# Reading a nanobody's interface with histidinol-phosphatase

The target is a bacterial histidinol-phosphatase: MTSYHVHSRWSDGAATIEEIVREAERLGLEEIGISDHLVLYPYGSHIEWSMPVDRLGEYVDEVLAASRFARSARVRLGIEVDYLPETIESVRELLRPYPFDYVIGSVHFIDGFPVDEHRRYWDTLSPEMVNETWRGYYARVADMARSRVFDIAAHLDLPKKFGHSPTADLSEEVHAVLDAVAASDMAIEINTSGWHQPANEAYPAPWIIRAARSREVPIVITADAHNPKYLIRGYGDAHKLAREAGHTAVARYHLRKRLSVPI

The starting nanobody is: EVQLQESGGGLVQAGGSLRLSCAASGRTSSIFHMGWFRQAPGKEREFVAEIISGGVFTYYADSVKGRFTISRDNAKNTVYLQMNSLKPEDTAVYYCAASSRPLDDADYWGQGTQVTVSS

Structure prediction before any mutation:
């Protein structure tokens, strides 16, 4: 069992990397990946919930040091990177010198719209504006996949977080995302944190998990843990979703190479 | 350690326009949200408008939507409120606010600038 979507105090998590690794070992995890936020924002502002961009090397060093400290769990070097069209090429160069095991790609901004920051920004949108925002989100995720910077696409239907579902049928947009993910040899995550949001549903919805299977897109089960007590929260239900969609394996990563492990 | 300085208030006739400015100085990289609140005599301070993420996304109170426009000049760390089709009920002291989080409880406030709309 692995946990690959995990935040420490390097970004917006509650615990040190050491505390996270200790809890992973207590739980008997085979692998624990640290994947703090990195946002290279194009307008000069520091994103408060991101690690300091100029301290990326220190983050990497601390994760690698924890792998030497760990006794029973394999510590993996990960990162959760925001896709922003303006800065993605700078991000590609910034990551190049480090021995990442995996890179998670996320879309938290659409032309400055903060997708999951607060429900009020969605509450003021008309139903048609909600649909257009969802279309823009899926288009941006597909572009993220085509960039080929990332190994894992995070929370594919994140815009549902506060309960704002599209009224339009966006199946074609989702299929385009999954086609781009497949063409770029990426996995998607089944992210259990959605069950603990107003959406009350894992990311992504079950039909998208099935659509990923039909394209042979690999999956990773994650908790998006910001506190060590949540490292495997909801994994039982997520394994059930994966099996019901026809998935027989989950992905693991070492130095950007994907391995398939039976579930 | 963020200072906010408002300007541009004044007296205007109903139907007129005013443009408020708010210049931010200090550790401005720590502010992601900027916006405006207003307080009329004897009333509580109320939200007017917010600009987010380097000036692209905006959010307005219903009472000003369509009449007011917030914008931001990132090079100057300055936020503007263009107030059109002003009504006497827009009369208030207008406060600039800034925060690293949504403006429900802003971290930094300006001193305020008076806007008076005569009928």
């Amino acid at each position: 069992m692995t946990s690959y979507h995990v935040h420490s105090r390097w970004s917006d998590g509650a615990a040190t990397i050491e505390e996270i690794v200790r809890e992973a070992e207590r739980l008997g995890l085979e692998e624990i990946g640290i994947s703090d936020h990195l946002v290279l924002y194009p307008y000069g502002s520091h994103i408060e919930w991101s690690m300091p961009v100029d301290r990326l090397g220190e983050y990497v060093d601390e994760v690698l040091a924890a792998s030497r400290f760990a006794r029973s769990a394999r510590v993996r070097l990960g990162i959760e990177v925001d896709y922003l069209p303006e800065t993605i090429e700078s991000v590609r160069e910034l990551l190049r010198p480090y021995p990442f095991d995996y890179v998670i790609g996320s879309v938290h901004f659409i032309d400055g719209f903060p997708v999951d920051e607060h429900r009020r920004y969605w509450d003021t949108l008309s139903p048609e504006m909600v649909n257009e925002t969802w279309r823009g989100y899926y288009a941006r995720v597909a572009d993220m996949a085509r960039s080929r910077v990332f190994d894992i696409a995070a929370h594919l239907d994140l815009p549902k977080k506060f309960g704002h579902s599209p009224t339009a049928d966006l199946s074609e947009e989702v299929h385009a995302v999954l086609d781009a993910v497949a063409a770029s040899d990426m996995a998607i995550e089944i992210n259990t944190s959605g069950w603990h949001q107003p959406a009350n549903e894992a990311y992504p919805a079950p039909w998208i998990i099935r659509a990923a299977r039909s394209r042979e897109v690999p999956i990773v089960i994650t908790a998006d843990a910001h506190n060590p007590k949540y490292l495997i929260r909801g994994y039982g239900d997520a394994h059930k979703l994966a099996r019901e969609a026809g998935h027989t394996a989950v992905a693991r990563y070492h130095l950007r190479k994907r391995l398939s492990v039976p579930i | 350690e963020v200072q906010l300085q408002e300007s541009g208030g004044g007296l205007v006739q109903a139907g007129g326009s005013l443009r408020l400015s708010c210049a931010a100085s200090g550790r401005t990289s720590s502010i992601f949200h900027m916006g405006w609140f207003r307080q009329a005599p004897g009333k509580e301070r109320e939200f007017v408008a917010e600009i987010i993420s380097g000036g692209v996304f905006t959010y307005y109170a219903d009472s000003v939507k369509g009449r007011f426009t917030i914008s931001r000049d990132n090079a100057k760390n300055t936020v503007y409120l263009q107030m059109n089709s002003l009504k006497p009920e827009d009369t208030a002291v207008y406060y600039c606010a800034a925060s690293s989080r949504p403006l429900d409880d802003a971290d930094y406030w300006g001193q305020g600038t008076q806007v008076t709309v005569s009928s």

The site spans target loops around Tyr41 to Glu48 and Asp111 to His118, plus a helix carrying Arg120, Tyr121 and Thr124. Numbering is sequential along each chain, with no antibody scheme. All structures and outcomes here are computed, and none has been checked by experiment.

## CDR1 and CDR3 at the target's loops

The first variant changes serine 29 to aspartate, phenylalanine 32 to threonine, arginine 101 to lysine and proline 102 to valine. On the target, Ser29 hydrogen-bonds backbone to backbone with His46, Phe32 rests against Tyr41, Ile47 and Phe109, Arg101 pairs with Glu48, and Pro102 meets Glu117 and His118.

The modelled interface improves, and all four are carried forward. Asp29 keeps the backbone bond, while Thr32 and Lys101 only graze the target. Val102 gains a backbone hydrogen bond to the target's Glu117, plausibly through the amide hydrogen that proline lacks, though no single mutation can be credited.

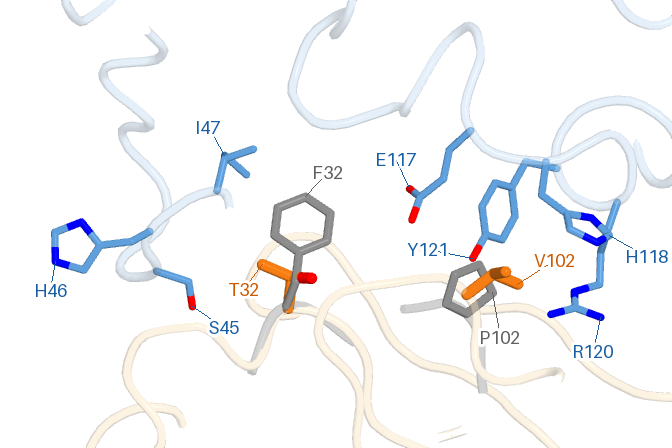
Proline 102 to valine and phenylalanine 32 to threonine near target Glu117 and Ile47, with old side chains gray, new ones orange and target residues blue. The close-ups each come from a single predicted structure, whose polar contacts are dashed; the text goes by what most predictions agree on, which may be fewer bonds.

Next, threonine 32, which brushes the target's Ser45, His46 and Ile47, goes to tyrosine. The variant underperforms badly in silico, with no reliable docking. Phenylalanine fitted here earlier, so the added hydroxyl or the altered surroundings may matter more than the ring.

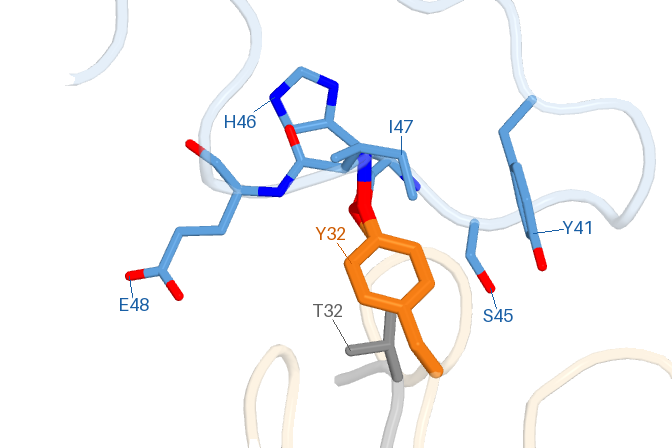
Threonine 32 to tyrosine near target Tyr41, His46 and Ile47.

Another variant takes serine 30 to asparagine, phenylalanine 57 to leucine and valine 102 to tyrosine. Ser30 skims the target's His46, Phe57 lies along Asp111 to Phe113, and Val102 meets Glu117 and His118. The result is inferior by the score. Tyr102 keeps the backbone bond and reaches the target's Tyr121, but Leu57 loses Asp111 and the nanobody's Ile52 loses Tyr121. Thinner CDR2 packing may outweigh the gain.

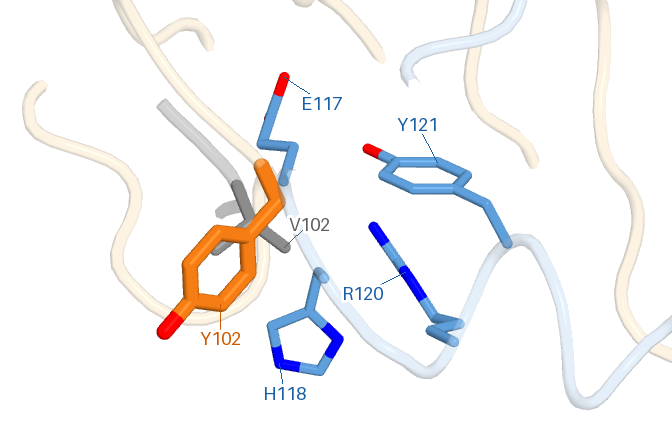
Valine 102 to tyrosine beside target Glu117, His118 and Tyr121.

Threonine 32 to leucine and lysine 101 to arginine, both at lightly engaged positions, come with valine 102 to proline, at the backbone bond to the target's Glu117. The score is essentially unchanged, and the mutations are dropped. Leu32 packs against the target's Tyr41 and Ile47, but Arg101 finds no steady partner, the bond from 102 disappears and CDR2 loses contacts with Gly112. Gains and losses may cancel.

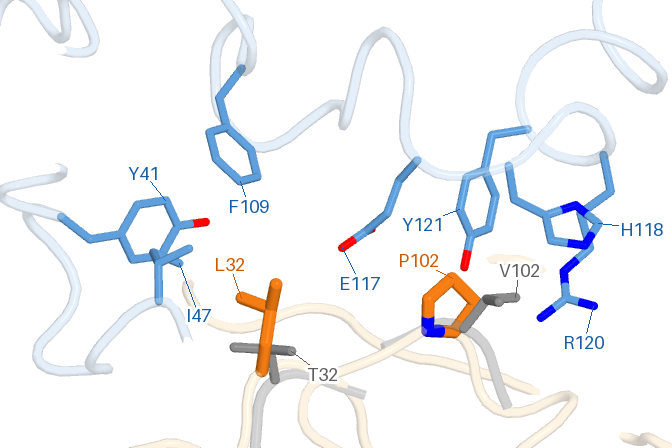
Valine 102 to proline and threonine 32 to leucine, with target Glu117, His118, Tyr41 and Ile47.

## Polar contacts across the site

Aspartate 29 to leucine, serine 53 to histidine, lysine 101 to asparagine and aspartate 104 to arginine arrive together. Among target residues, Asp29 bonds to His46, Ser53 to Tyr41 and Gly112, and Asp104 to His118 and Arg120, while Lys101 grazes Glu117.

The modelled interface deteriorates sharply, leaving no trustworthy pose. Histidine could crowd serine's niche, and Arg104 would put like charge beside the target's Arg120, but these effects cannot be separated.

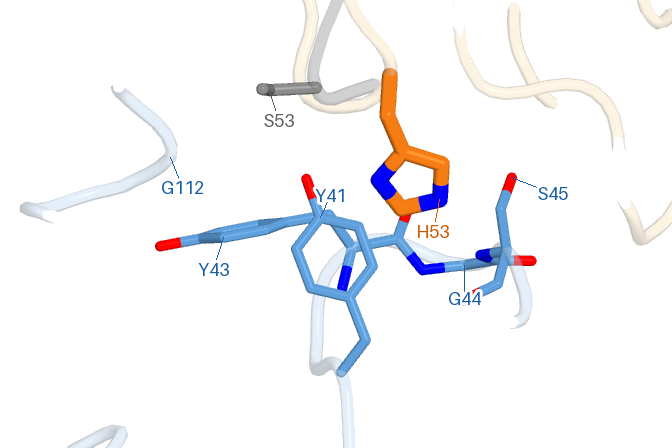
Serine 53 to histidine, overlaid on the earlier pose near target Tyr41, Tyr43 and Gly112.

Serine 100, which touches and hydrogen-bonds to the target's Glu48, is changed to proline. The score holds about level, so serine stays. Proline keeps the packing without the bond, suggesting that this bond contributes little.

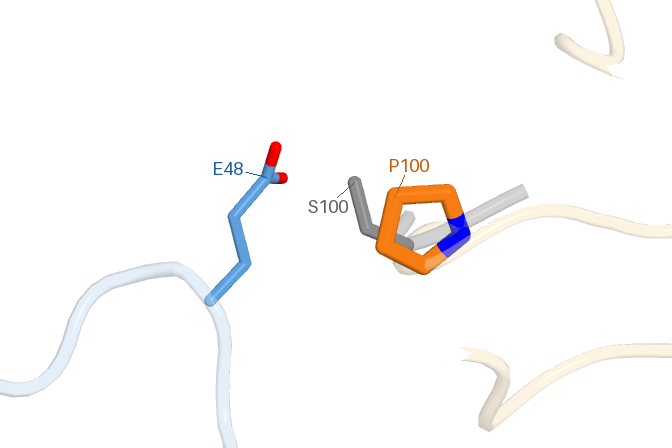
Serine 100 to proline beside target Glu48.

Isoleucine 31 to valine trims a residue whose backbone bonds to the target's Ser45. This outperforms the best design so far in silico and is kept. The bond persists, and the nanobody's Val102 now meets the target's Tyr121. A subtle repositioning is possible, but the local contacts don't explain the gain.

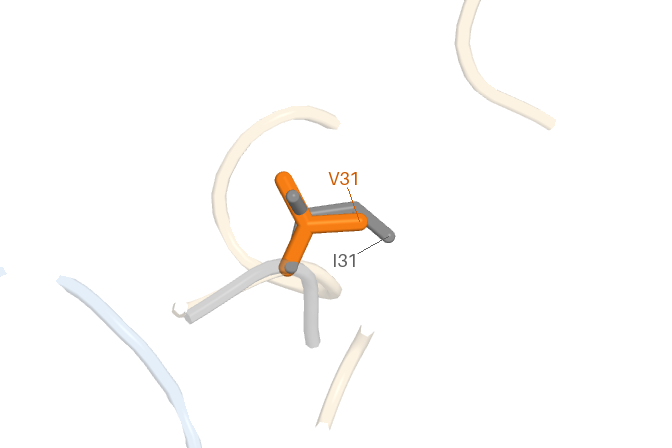
Isoleucine 31 to valine, with no target residue close enough to draw.

The next variant combines threonine 32 to histidine, glutamate 50 to phenylalanine, tyrosine 59 to phenylalanine and serine 100 to tyrosine. Glu50 forms a salt bridge with the target's Arg120 and a hydrogen bond with Tyr121, and Tyr59 covers Tyr121 and Thr124. Thr32 skims the loop around Ile47, and Ser100 touches Glu48.

These mutations are expected to hurt greatly, and no dependable complex emerges. Phenylalanine can make neither of Glu50's polar interactions, one plausible cause among several.

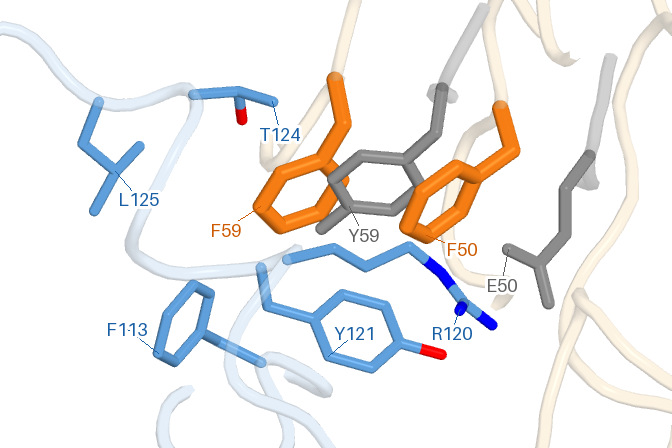
Tyrosine 59 and glutamate 50 to phenylalanine, near target Arg120, Tyr121 and Thr124.

Serine 100 to proline returns, now alongside Val31, with the serine merely packing against the target's Glu48. This time the variant is superior by the score, and proline is adopted. The contact is unchanged. Proline may stiffen CDR3, and here it has no hydrogen bond to sacrifice, which could explain the different result.

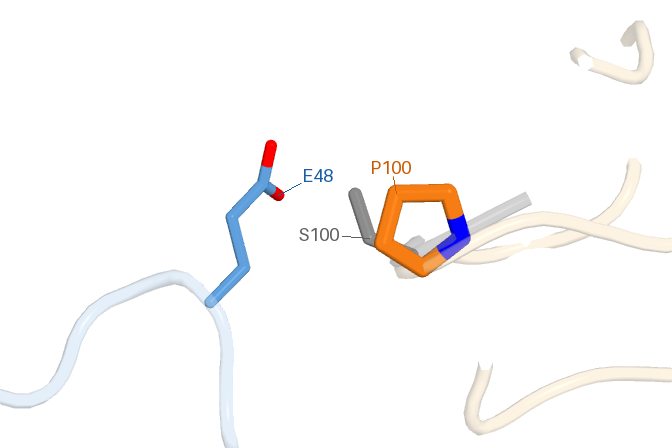
Serine 100 to proline in the Val31 design, beside target Glu48.

Histidine 33 to asparagine, serine 53 to glycine, proline 100 to serine and leucine 103 to isoleucine follow as a set. His33 bonds to the target's Glu117, Ser53 bonds to Tyr41 and Gly112, Pro100 touches Glu48, and Leu103 grazes Arg120.

The modelled interface deteriorates substantially. Asn33 bonds to both Glu117 and Tyr121 on the target, but Gly53 loses serine's bonds, and the nanobody's Phe57, Val102 and Asp104 each shed a contact. Losing the serine hydroxyl and the proline may both contribute.

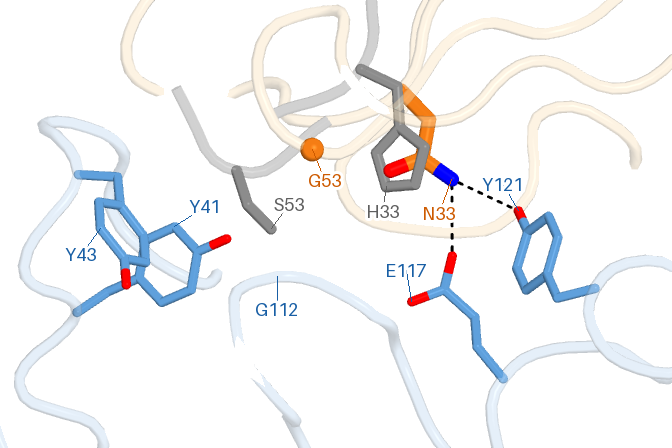
Serine 53 to glycine and histidine 33 to asparagine, with target Tyr41, Gly112, Glu117 and Tyr121.

## CDR2 and CDR3 around Pro114 and the helix

One variant changes isoleucine 52 to leucine, valine 56 to glycine and aspartate 104 to leucine. Ile52 sits against the target's Pro114, Val56 against Tyr43, and Asp104 bonds to His118 and forms a salt bridge with Arg120.

The combination is expected to help and becomes the best design so far. Leu52 still meets Pro114, Gly56 has no stable contact, and Leu104 packs against His118 and Arg120. Nonpolar packing may compensate for an exposed salt bridge, though the three mutations share the credit.

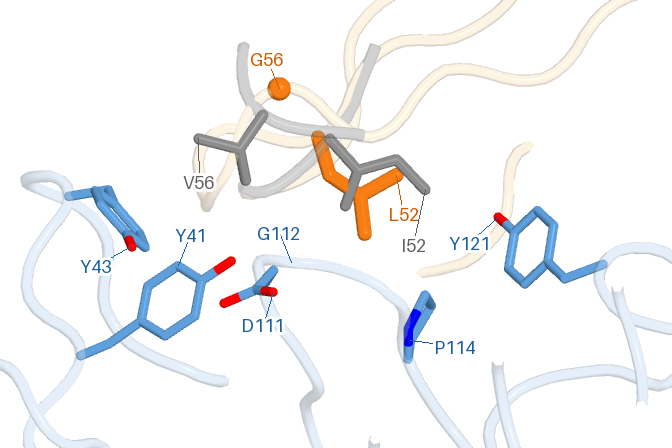
Isoleucine 52 to leucine and valine 56 to glycine, near target Pro114 and Tyr43.

Then come glycine 54 to valine, tyrosine 59 to aspartate, lysine 101 to arginine and leucine 103 to tyrosine. The backbones of Gly54 and Leu103 bond to the target's Tyr41 and Arg120 respectively, Tyr59 lies along the helix, and Lys101 brushes Glu48 and Glu117. The variant is far inferior by the score, with no convincing pose. Removing the ring at 59 or adding bulk at either backbone bond could be responsible.

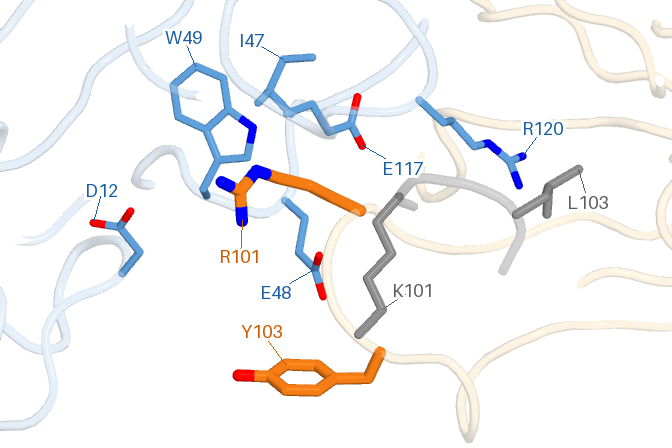
Lysine 101 to arginine and leucine 103 to tyrosine, overlaid on the earlier pose near target Glu48, Glu117 and Arg120.

Within CDR2, glycine 54 to serine and glycine 55 to arginine join phenylalanine 57 to arginine and tyrosine 59 to methionine. The glycines sit by the target's Tyr41 and Gly112, while the rings cover Phe113, Pro114 and the helix. This underperforms heavily in silico, and its placement is uncertain. Both aromatic contacts are replaced, and the turn may also need glycine's flexibility.

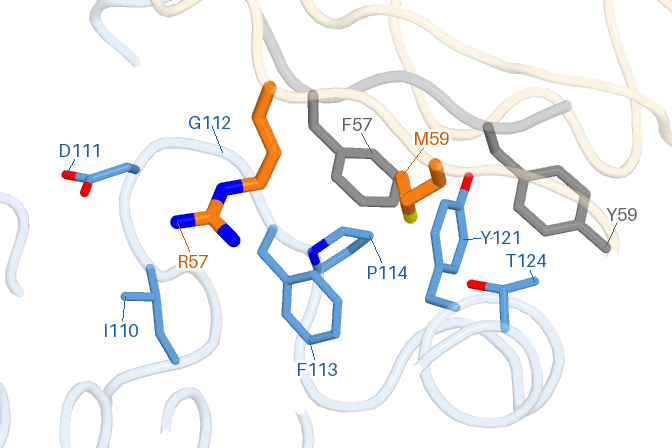
Phenylalanine 57 to arginine and tyrosine 59 to methionine, near target Phe113, Pro114, Tyr121 and Thr124.

Leucine 103, bonded through its backbone to the target's Arg120, goes to tryptophan on its own. The modelled interface deteriorates severely and yields no reliable pose. Tryptophan could offer the same backbone bond, so its bulk probably disturbs how CDR3 sits.

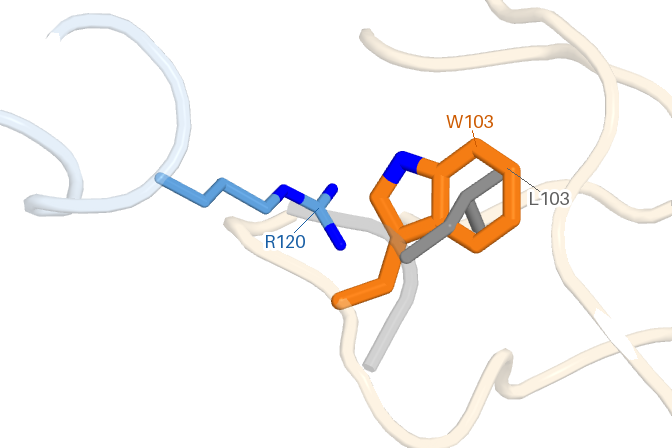
Leucine 103 to tryptophan beside target Arg120.

Aspartate 29 to histidine, threonine 32 to leucine, glycine 55 to phenylalanine and tyrosine 59 to glutamine are tried together. Asp29 bonds to the target's His46, Thr32 and Gly55 lightly touch its loops, and Tyr59 packs against Arg120, Tyr121 and Thr124. The set is expected to hurt badly, with no credible docking. Leu32 was accommodated earlier, so suspicion falls more on the other three.

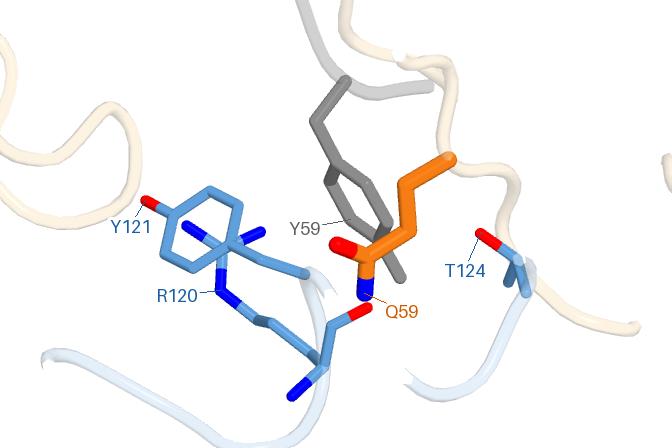
Tyrosine 59 to glutamine near target Arg120, Tyr121 and Thr124.

Leucine 52, resting on the target's Pro114, is changed to glutamate. It proves far inferior by the score, and no pose can be trusted. Isoleucine and leucine both fit here, so the likely cost is burying a charge against a nonpolar ring.

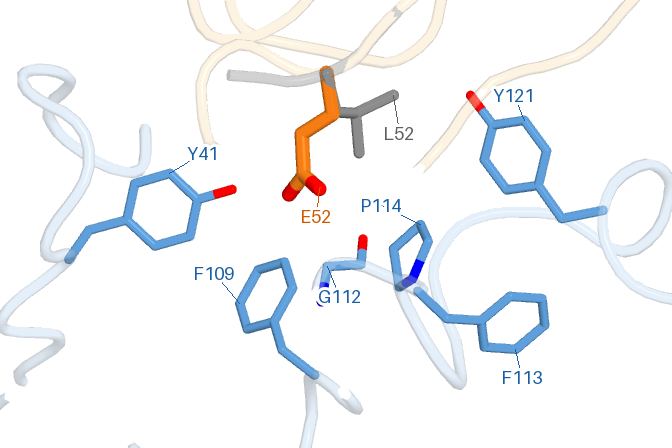
Leucine 52 to glutamate, overlaid on the earlier pose near target Phe113, Pro114 and Tyr121.

## What this target wants

The best design overall carries Asp29, Val31, Thr32, Leu52, Gly56, Pro100, Lys101, Val102 and Leu104. It far outperforms the start in silico and has a confidently predicted interface: EVQLQESGGGLVQAGGSLRLSCAASGRTDSVTHMGWFRQAPGKEREFVAEILSGGGFTYYADSVKGRFTISRDNAKNTVYLQMNSLKPEDTAVYYCAASPKVLLDADYWGQGTQVTVSS

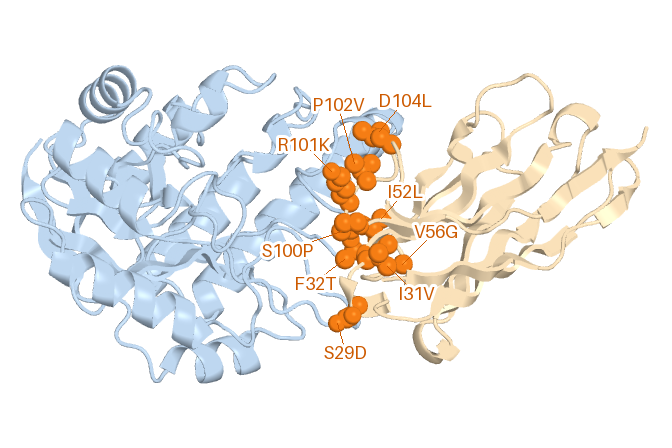
The final complex, with the target pale blue, the nanobody pale orange and side chains that differ from the start as orange spheres.

The predictions favor a nanobody that surrounds the target's Arg120 and Tyr121. Glu50 supplies charge and hydrogen bonding, Phe57 and Tyr59 supply aromatic surfaces, and Val102 and Leu104 add aliphatic packing. From the framework, Phe47 touches the target's Arg120 and Lys65 bonds to Thr124.

They also favor an aliphatic residue at 52 against the target's Pro114, His33 bonded to Glu117, and proline at 100 beside Glu48. Backbone hydrogen bonds from nanobody positions 29, 31, 54, 102 and 103 complete the interface, with small or moderate side chains at each.

The clearest things to avoid, judged by single mutations, are tyrosine at 32, glutamate at 52 and tryptophan at 103. Replacing Glu50, Ser53, the glycines at 54 and 55, or the rings at 57 and 59 also looks unfavorable in the models, although that evidence comes only from combined mutations.